# Mutating a helical minibinder against a Nocardia STAS/SEC14 protein

The starting design was a 79-residue, three-helix minibinder that lay with its middle helix along a largely hydrophobic surface of the target, a STAS/SEC14 domain-containing protein from Nocardia.

Target sequence (possibly one domain of the protein): MPLQPIPDLPAATIGFRASGTVTAEDYTQVLDPAIEAALRHQQPVNIVYVLGPDFDRYSLDAMWQDMKLARVPRSAWGRIALVTDHKTLGEAVHLFGFLIPAEVRVFPVSAESDALAWVG

Starting design: MNELIELLKAVEEFAENEEDDSALTGVATAIILAYVAIDDEEKRGADPKAIKRARYLHKRAVKAAVKAKKRFDEEYENQ

This is the structural model for those sequences.
Amino acid sequence: MPLQPIPDLPAATIGFRASGTVTAEDYTQVLDPAIEAALRHQQPVNIVYVLGPDFDRYSLDAMWQDMKLARVPRSAWGRIALVTDHKTLGEAVHLFGFLIPAEVRVFPVSAESDALAWVG
Amino acid sequence: MNELIELLKAVEEFAENEEDDSALTGVATAIILAYVAIDDEEKRGADPKAIKRARYLHKRAVKAAVKAKKRFDEEYENQ
């Protein structure tokens, strides 16, 4: 599966491992239900995204779904950790991450455990 | 490339027309992912003119998002 939940995280933290191409279906079937459930439980919610070496890209339809469906108040997000060695993605987050109303950090894949500790 | 260009136009429009900050995460993540998508298309040998147009539209989307964030931050402070 291109987007798999990370098990055994603290109640306020959700995590995902991405592989291959992440599609609009992955958003609607995996990401959105998990975020909705976490927000019902408590806020703020922390997120860990792991985009390891077998991750390829987000599809354009996933980008459309993200833009249309990610409608939450700024108070909903605590910390967002992106775990990846993808250089262009890390650069993009460095350049544009300030636009996200959350505390955002990028970690190398070797530092996944540090990312989990930081959000949680 | 045509779909990426249309996405970038939509991101600018969303940023310009949204009334509150609830859309800001989605706009920001679209900007981040589109930056990566433009780079991927260039590496795959996409038409340089289309890449230049996409980067121009990306820059416009960023400017619109920054302006929207600034507006929402001011409104939040006044609550």

Binder helix 1 rested on target L60, M63, W64 and M67. Helix 2 ran from the target loop containing R71 and R74 to the helix containing T88 and F96, and helix 3 covered target F96, F98 and L99. All structures and effects on binding were computed, not measured. Each candidate was made from, and compared with, the baseline, meaning the best design so far.

## E18D/Y35Q

Binder loop residue E18 formed a salt bridge with target R71. Y35, in helix 2, lay against target T88, E91, A92, L95 and F96 and hydrogen-bonded to E91. Predicted affinity was lower, and the pair was dropped. D18 kept the bridge, but Q35 reached only target A92 and F96, and binder D39 lost its hydrogen bond to target T88. Losing the ring was the likelier cause, though neither mutation was tested alone.

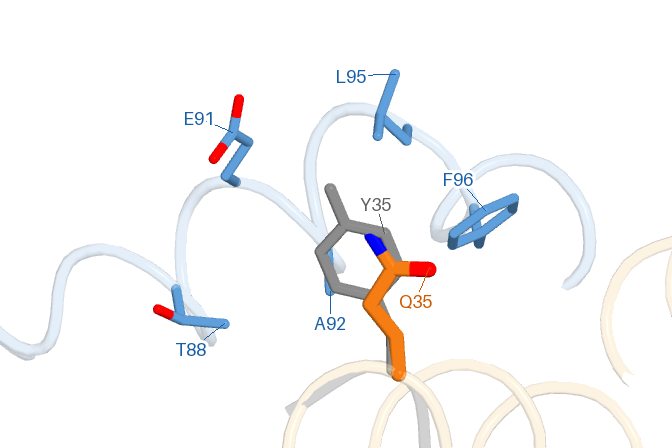
Y35Q beside target T88, E91, A92, L95 and F96, with the old side chain gray, the new one orange and target residues blue. Each close-up shows one of several predicted models, with close polar atoms joined by dashes; only those that persist from model to model count as bonds in the text.

## A23G

A23, early in binder helix 2, only grazed target A70 and R71. Glycine was computed to be neutral, so the baseline stood. It grazed the same residues, suggesting that the methyl group contributed little.

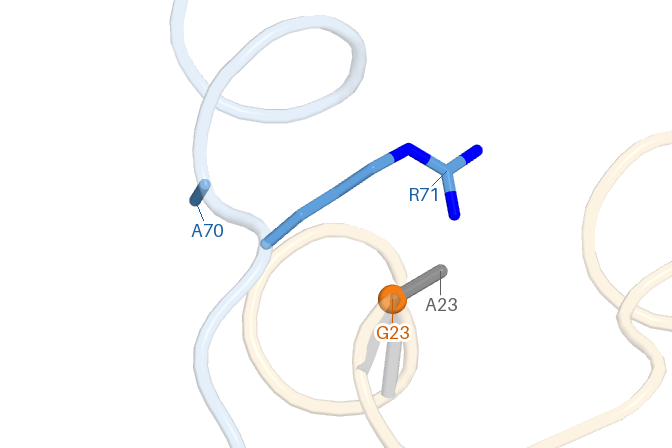
A23G near target A70 and R71.

## L7I

In binder helix 1, L7 rested on target M63 and W64. Predicted affinity was similar with isoleucine, which was not adopted. I7 also reached target L60, while binder E3 met L60 and hydrogen-bonded to target W64. The added contacts brought no evident benefit.

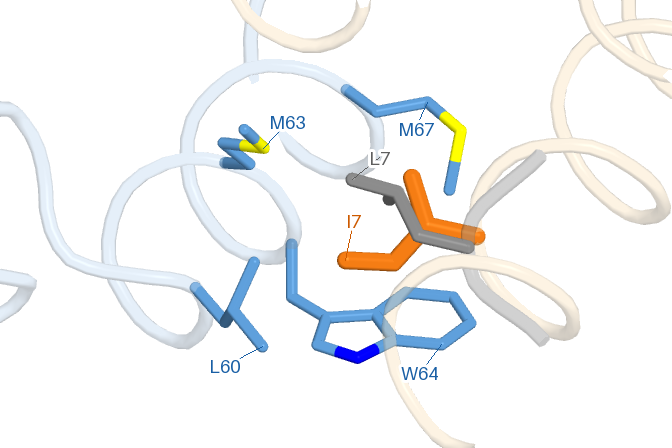
L7I with target L60, M63, W64 and M67.

## A10S/A34N

Binder A10 (helix 1) sat against target W64, and A34 (helix 2) brushed target M63. The candidate was a comparable predicted binder and was set aside. S10 hydrogen-bonded to W64, and N34 brushed target L60. Other helix 1 contacts shifted, with V11 and F14 meeting W64, so gains and losses may have balanced.

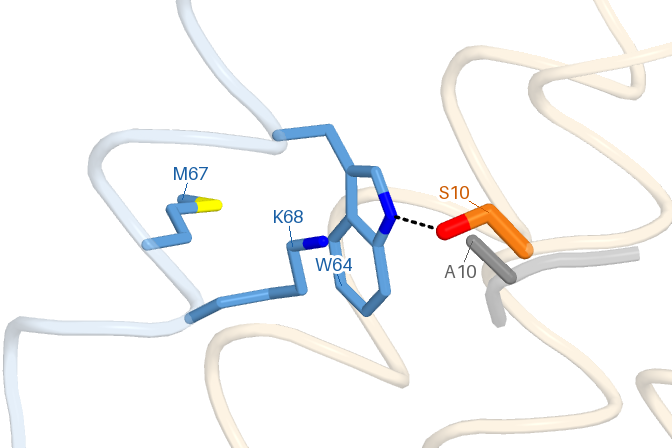
A10S with target W64, M67 and K68.

## K9E/A23G

K9, in binder helix 1, had no stable contact with the target, while A23 skimmed target A70 and R71. Neither predicted affinity nor the baseline changed appreciably. G23 skimmed only R71, and E9 stayed off the interface, probably explaining why reversing its charge was tolerated.

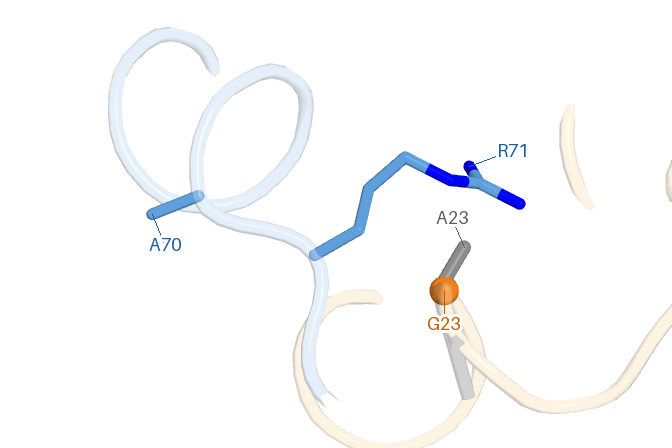
A23G beside target A70 and R71.

## E18Y/L24M

Binder E18 paired with target R71, and L24, in helix 2, lightly touched target L99. The mutations were computed to be neutral together and were not kept. Y18 made no lasting contact, whereas M24 settled against L99. Either the packing offset the lost salt bridge, or neither mattered much.

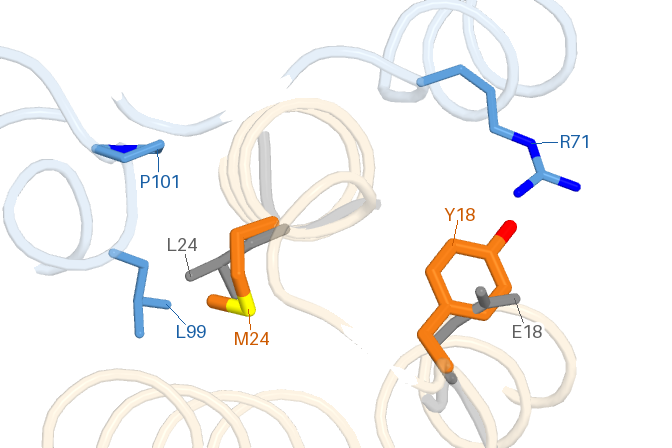
L24M and E18Y with target R71, L99 and P101.

## R44M

R44, in binder helix 2, put a positive charge near target R57. Methionine left predicted affinity about level, and arginine stayed. M44 only grazed R57. The repulsion it removed may have been weak, as is common between solvent-exposed charges.

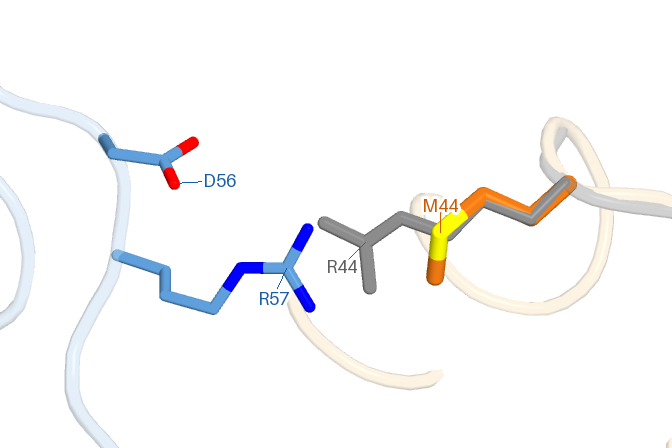
R44M near target D56 and R57.

## L24Q/A30I

In binder helix 2, L24 brushed target L99 and A30 lay on target M67. This was an equivalent predicted binder, so the baseline remained. Q24 hydrogen-bonded to target R74 and the L99 backbone and met P101. I30 added target M63, and binder I31 reached L99. The richer contacts did not explain the flat result.

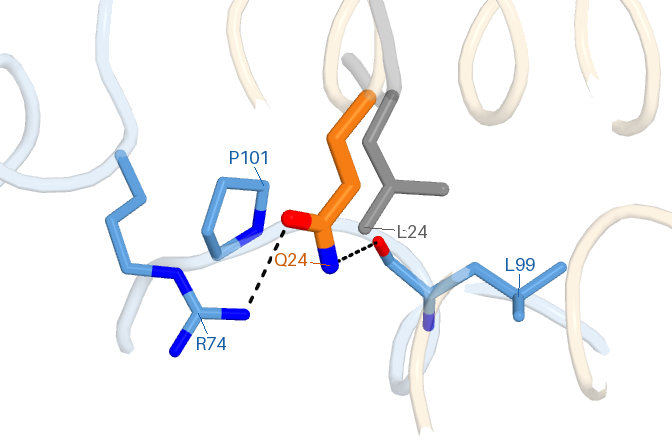
L24Q with target R74, L99 and P101.

## V66K

Binder V66, in helix 3, leaned on target F98. The computed effect was negligible, and valine was retained. K66 still contacted F98, its hydrocarbon stem probably standing in for valine, and binder E3 gained contact with target L60.

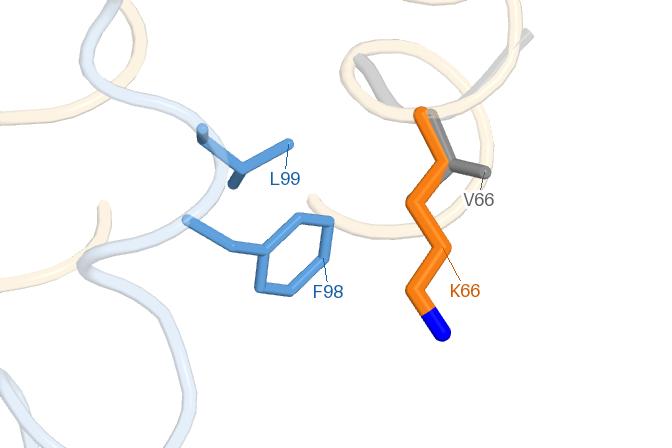
V66K beside target F98 and L99.

## V27I/H58Y

Binder V27 (helix 2) skimmed target M67, and H58 (helix 3) rested on target F96. Predicted affinity held steady, and the pair was left behind. I27 had no stable contact, while the new tyrosine stayed on F96, suggesting that either ring served. Helix 1 contacts rearranged as they had with A10S/A34N.

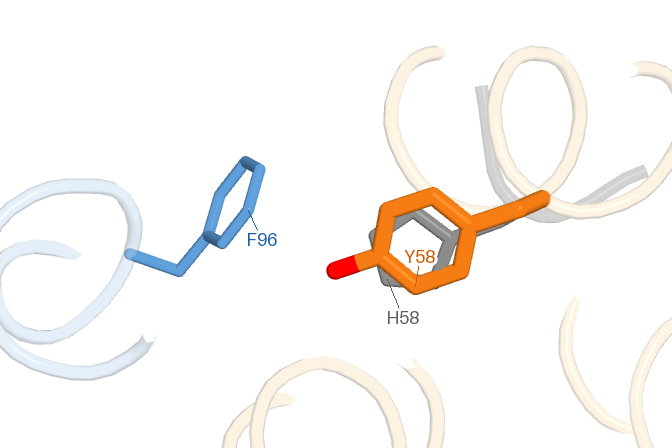
H58Y with target F96.

## L7Y/T29N

Binder L7 contacted target M63 and W64, and T29, in helix 2, hydrogen-bonded to target D66. The pair was computed to be favorable and became the baseline. Y7 spread across target L60, M63, W64 and M67 and hydrogen-bonded to the M63 backbone, while N29 kept the bond to D66. Binder A37 gained M63, and E3 replaced L4 against L60. A broad ring with a hydroxyl plausibly suited this hydrophobic patch, but its share could not be separated from that of N29.

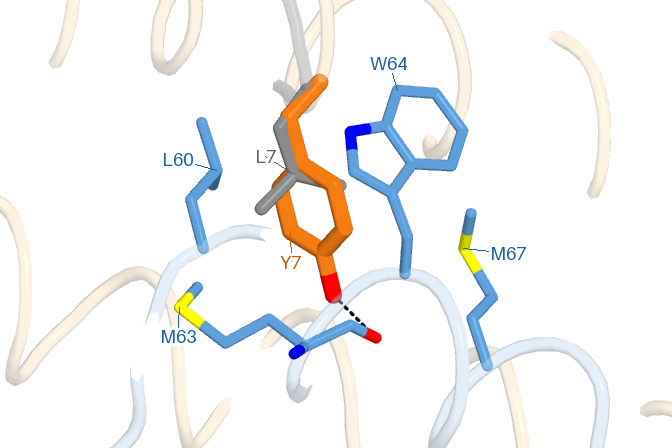
L7Y with target L60, M63, W64 and M67.

## Y76R

Y76, in binder helix 3, lay against target R74. Predicted affinity was about the same, and tyrosine stayed. R76 still touched R74 despite their like charges. The binder lost the D73 salt bridge to R74, the T25 hydrogen bond to target W77 and L24 packing against target P101, so this edge appeared forgiving.

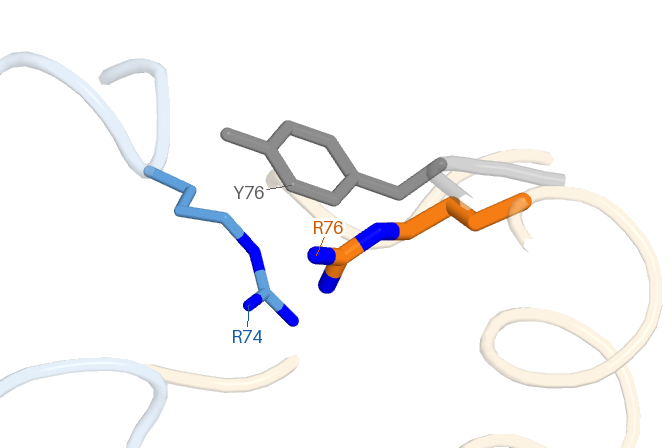
Y76R beside target R74.

## Y7M/Y35T

Binder Y7 spanned target L60, M63, W64 and M67, and Y35 covered the target patch from T88 to F96. Replacing both gave a poorer predicted binder, which was discarded. M7 retained only target M63 and W64, T35 only target A92, and the tyrosines' hydrogen bonds disappeared. Reduced coverage probably accounted for the decline, though either site could have been responsible.

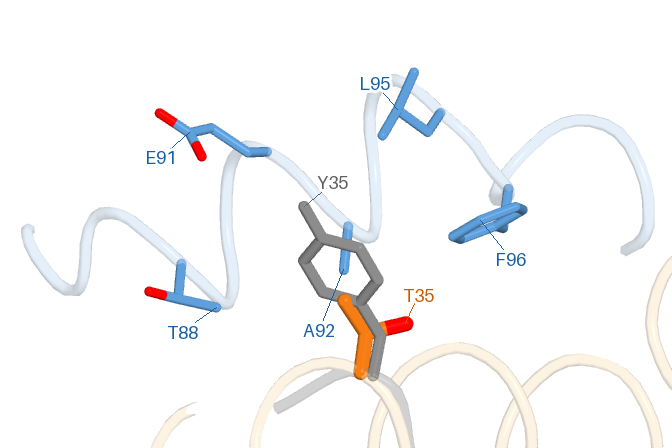
Y35T with target T88, E91, A92, L95 and F96.

## G26P

G26, in binder helix 2, made only glancing contact with target D66 and M67. With proline, predicted affinity was higher, and the mutation joined L7Y/T29N in the baseline. P26 nestled against M67, although binder V11 lost that residue and I32 lost target I100. Proline often disrupts helices, but here its ring may have filled a gap and restrained a flexible backbone.

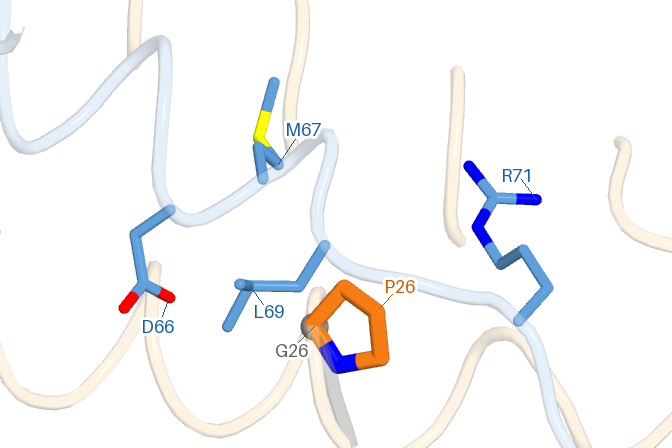
G26P with target D66, M67, L69 and R71.

## A37V

Binder A37, in helix 2, sat against target M63. Valine was computed to be unfavorable and was rejected. V37 still met M63, while binder L33 lost target D66 and V11 regained target M67. The branched side chain may have crowded a snug site or suited the helix less well.

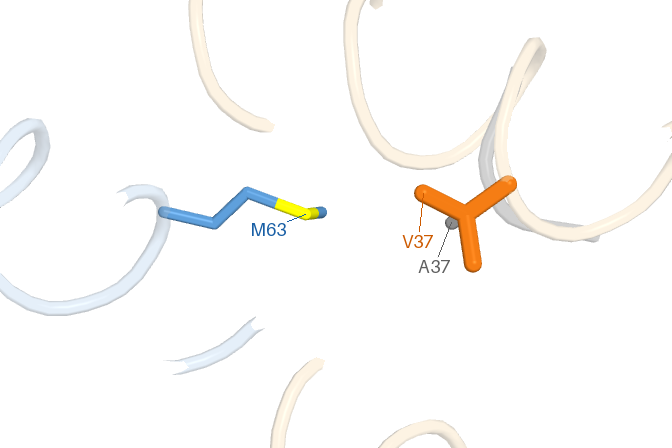
A37V beside target M63.

## A23G again

In this baseline, binder A23 rested against target R71. The candidate was a similar predicted binder, and alanine remained. G23 drew back to a light touch, again suggesting that the methyl group was dispensable.

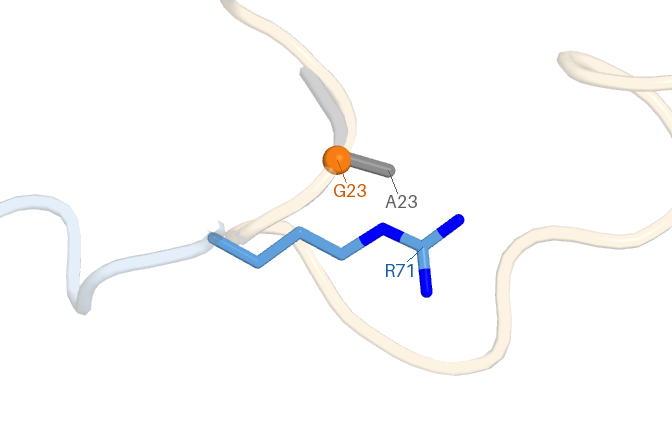
A23G near target R71.

## A65Y

A65, in binder helix 3, lay on target L99. Tyrosine lowered predicted affinity and was not carried forward. Y65 contacted L99 and hydrogen-bonded to its backbone. Although some packing was gained elsewhere, binder D21, I32 and V66 lost theirs against target R74, V93 and F98, respectively. The bulky ring probably disturbed the surrounding fit.

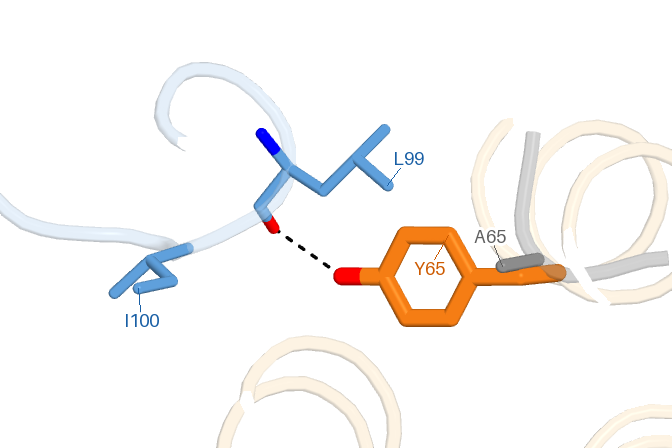
A65Y with target L99 and I100.

## D39V

Binder D39, in helix 2, touched target T88 and hydrogen-bonded to it. The mutation was computed to be neutral, leaving the baseline in place. V39 kept the packing without the hydrogen bond, which therefore seemed inessential.

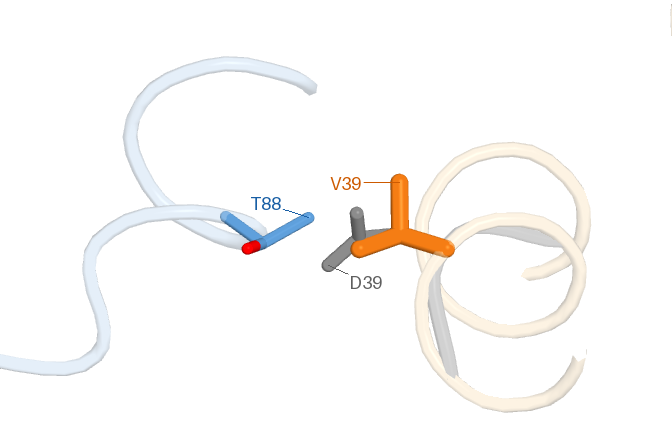
D39V beside target T88.

## The final design

The best design carried L7Y/G26P/T29N. It was a better predicted binder than the starting design, and its interface was modelled with confidence.

Final sequence: MNELIEYLKAVEEFAENEEDDSALTPVANAIILAYVAIDDEEKRGADPKAIKRARYLHKRAVKAAVKAKKRFDEEYENQ

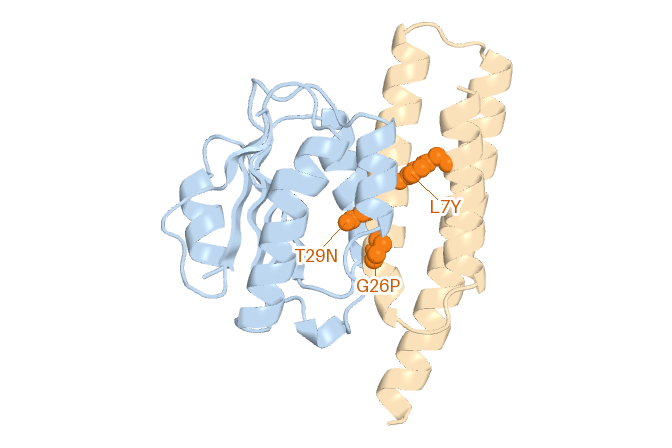
The final complex, with the target pale blue, the binder pale orange and side chains that differ from the start as orange spheres.

## What the target wants from a binder

The predictions favored broad coverage of the target's hydrophobic helices. Tyrosine at binder position 7 covered target L60, M63, W64 and M67, and tyrosine at 35 covered the target patch from T88 to F96, each adding a hydrogen bond. The evidence for both came from paired mutations, as did that for binder N29 facing target D66. Proline at binder position 26, against target M67, was favorable on its own. Binder I31, I32, L33 and V36 supplied central nonpolar packing but were never varied.

The predictions also favored keeping alanine at binder positions 37 and 65, opposite target M63 and L99. Added bulk there was best avoided, as were candidates that shrank the tyrosines at 7 or 35. Binder positions 23, 39, 44, 66 and 76 tolerated the substitutions tried, and extra contacts or altered charges at the margins did not in themselves raise predicted affinity.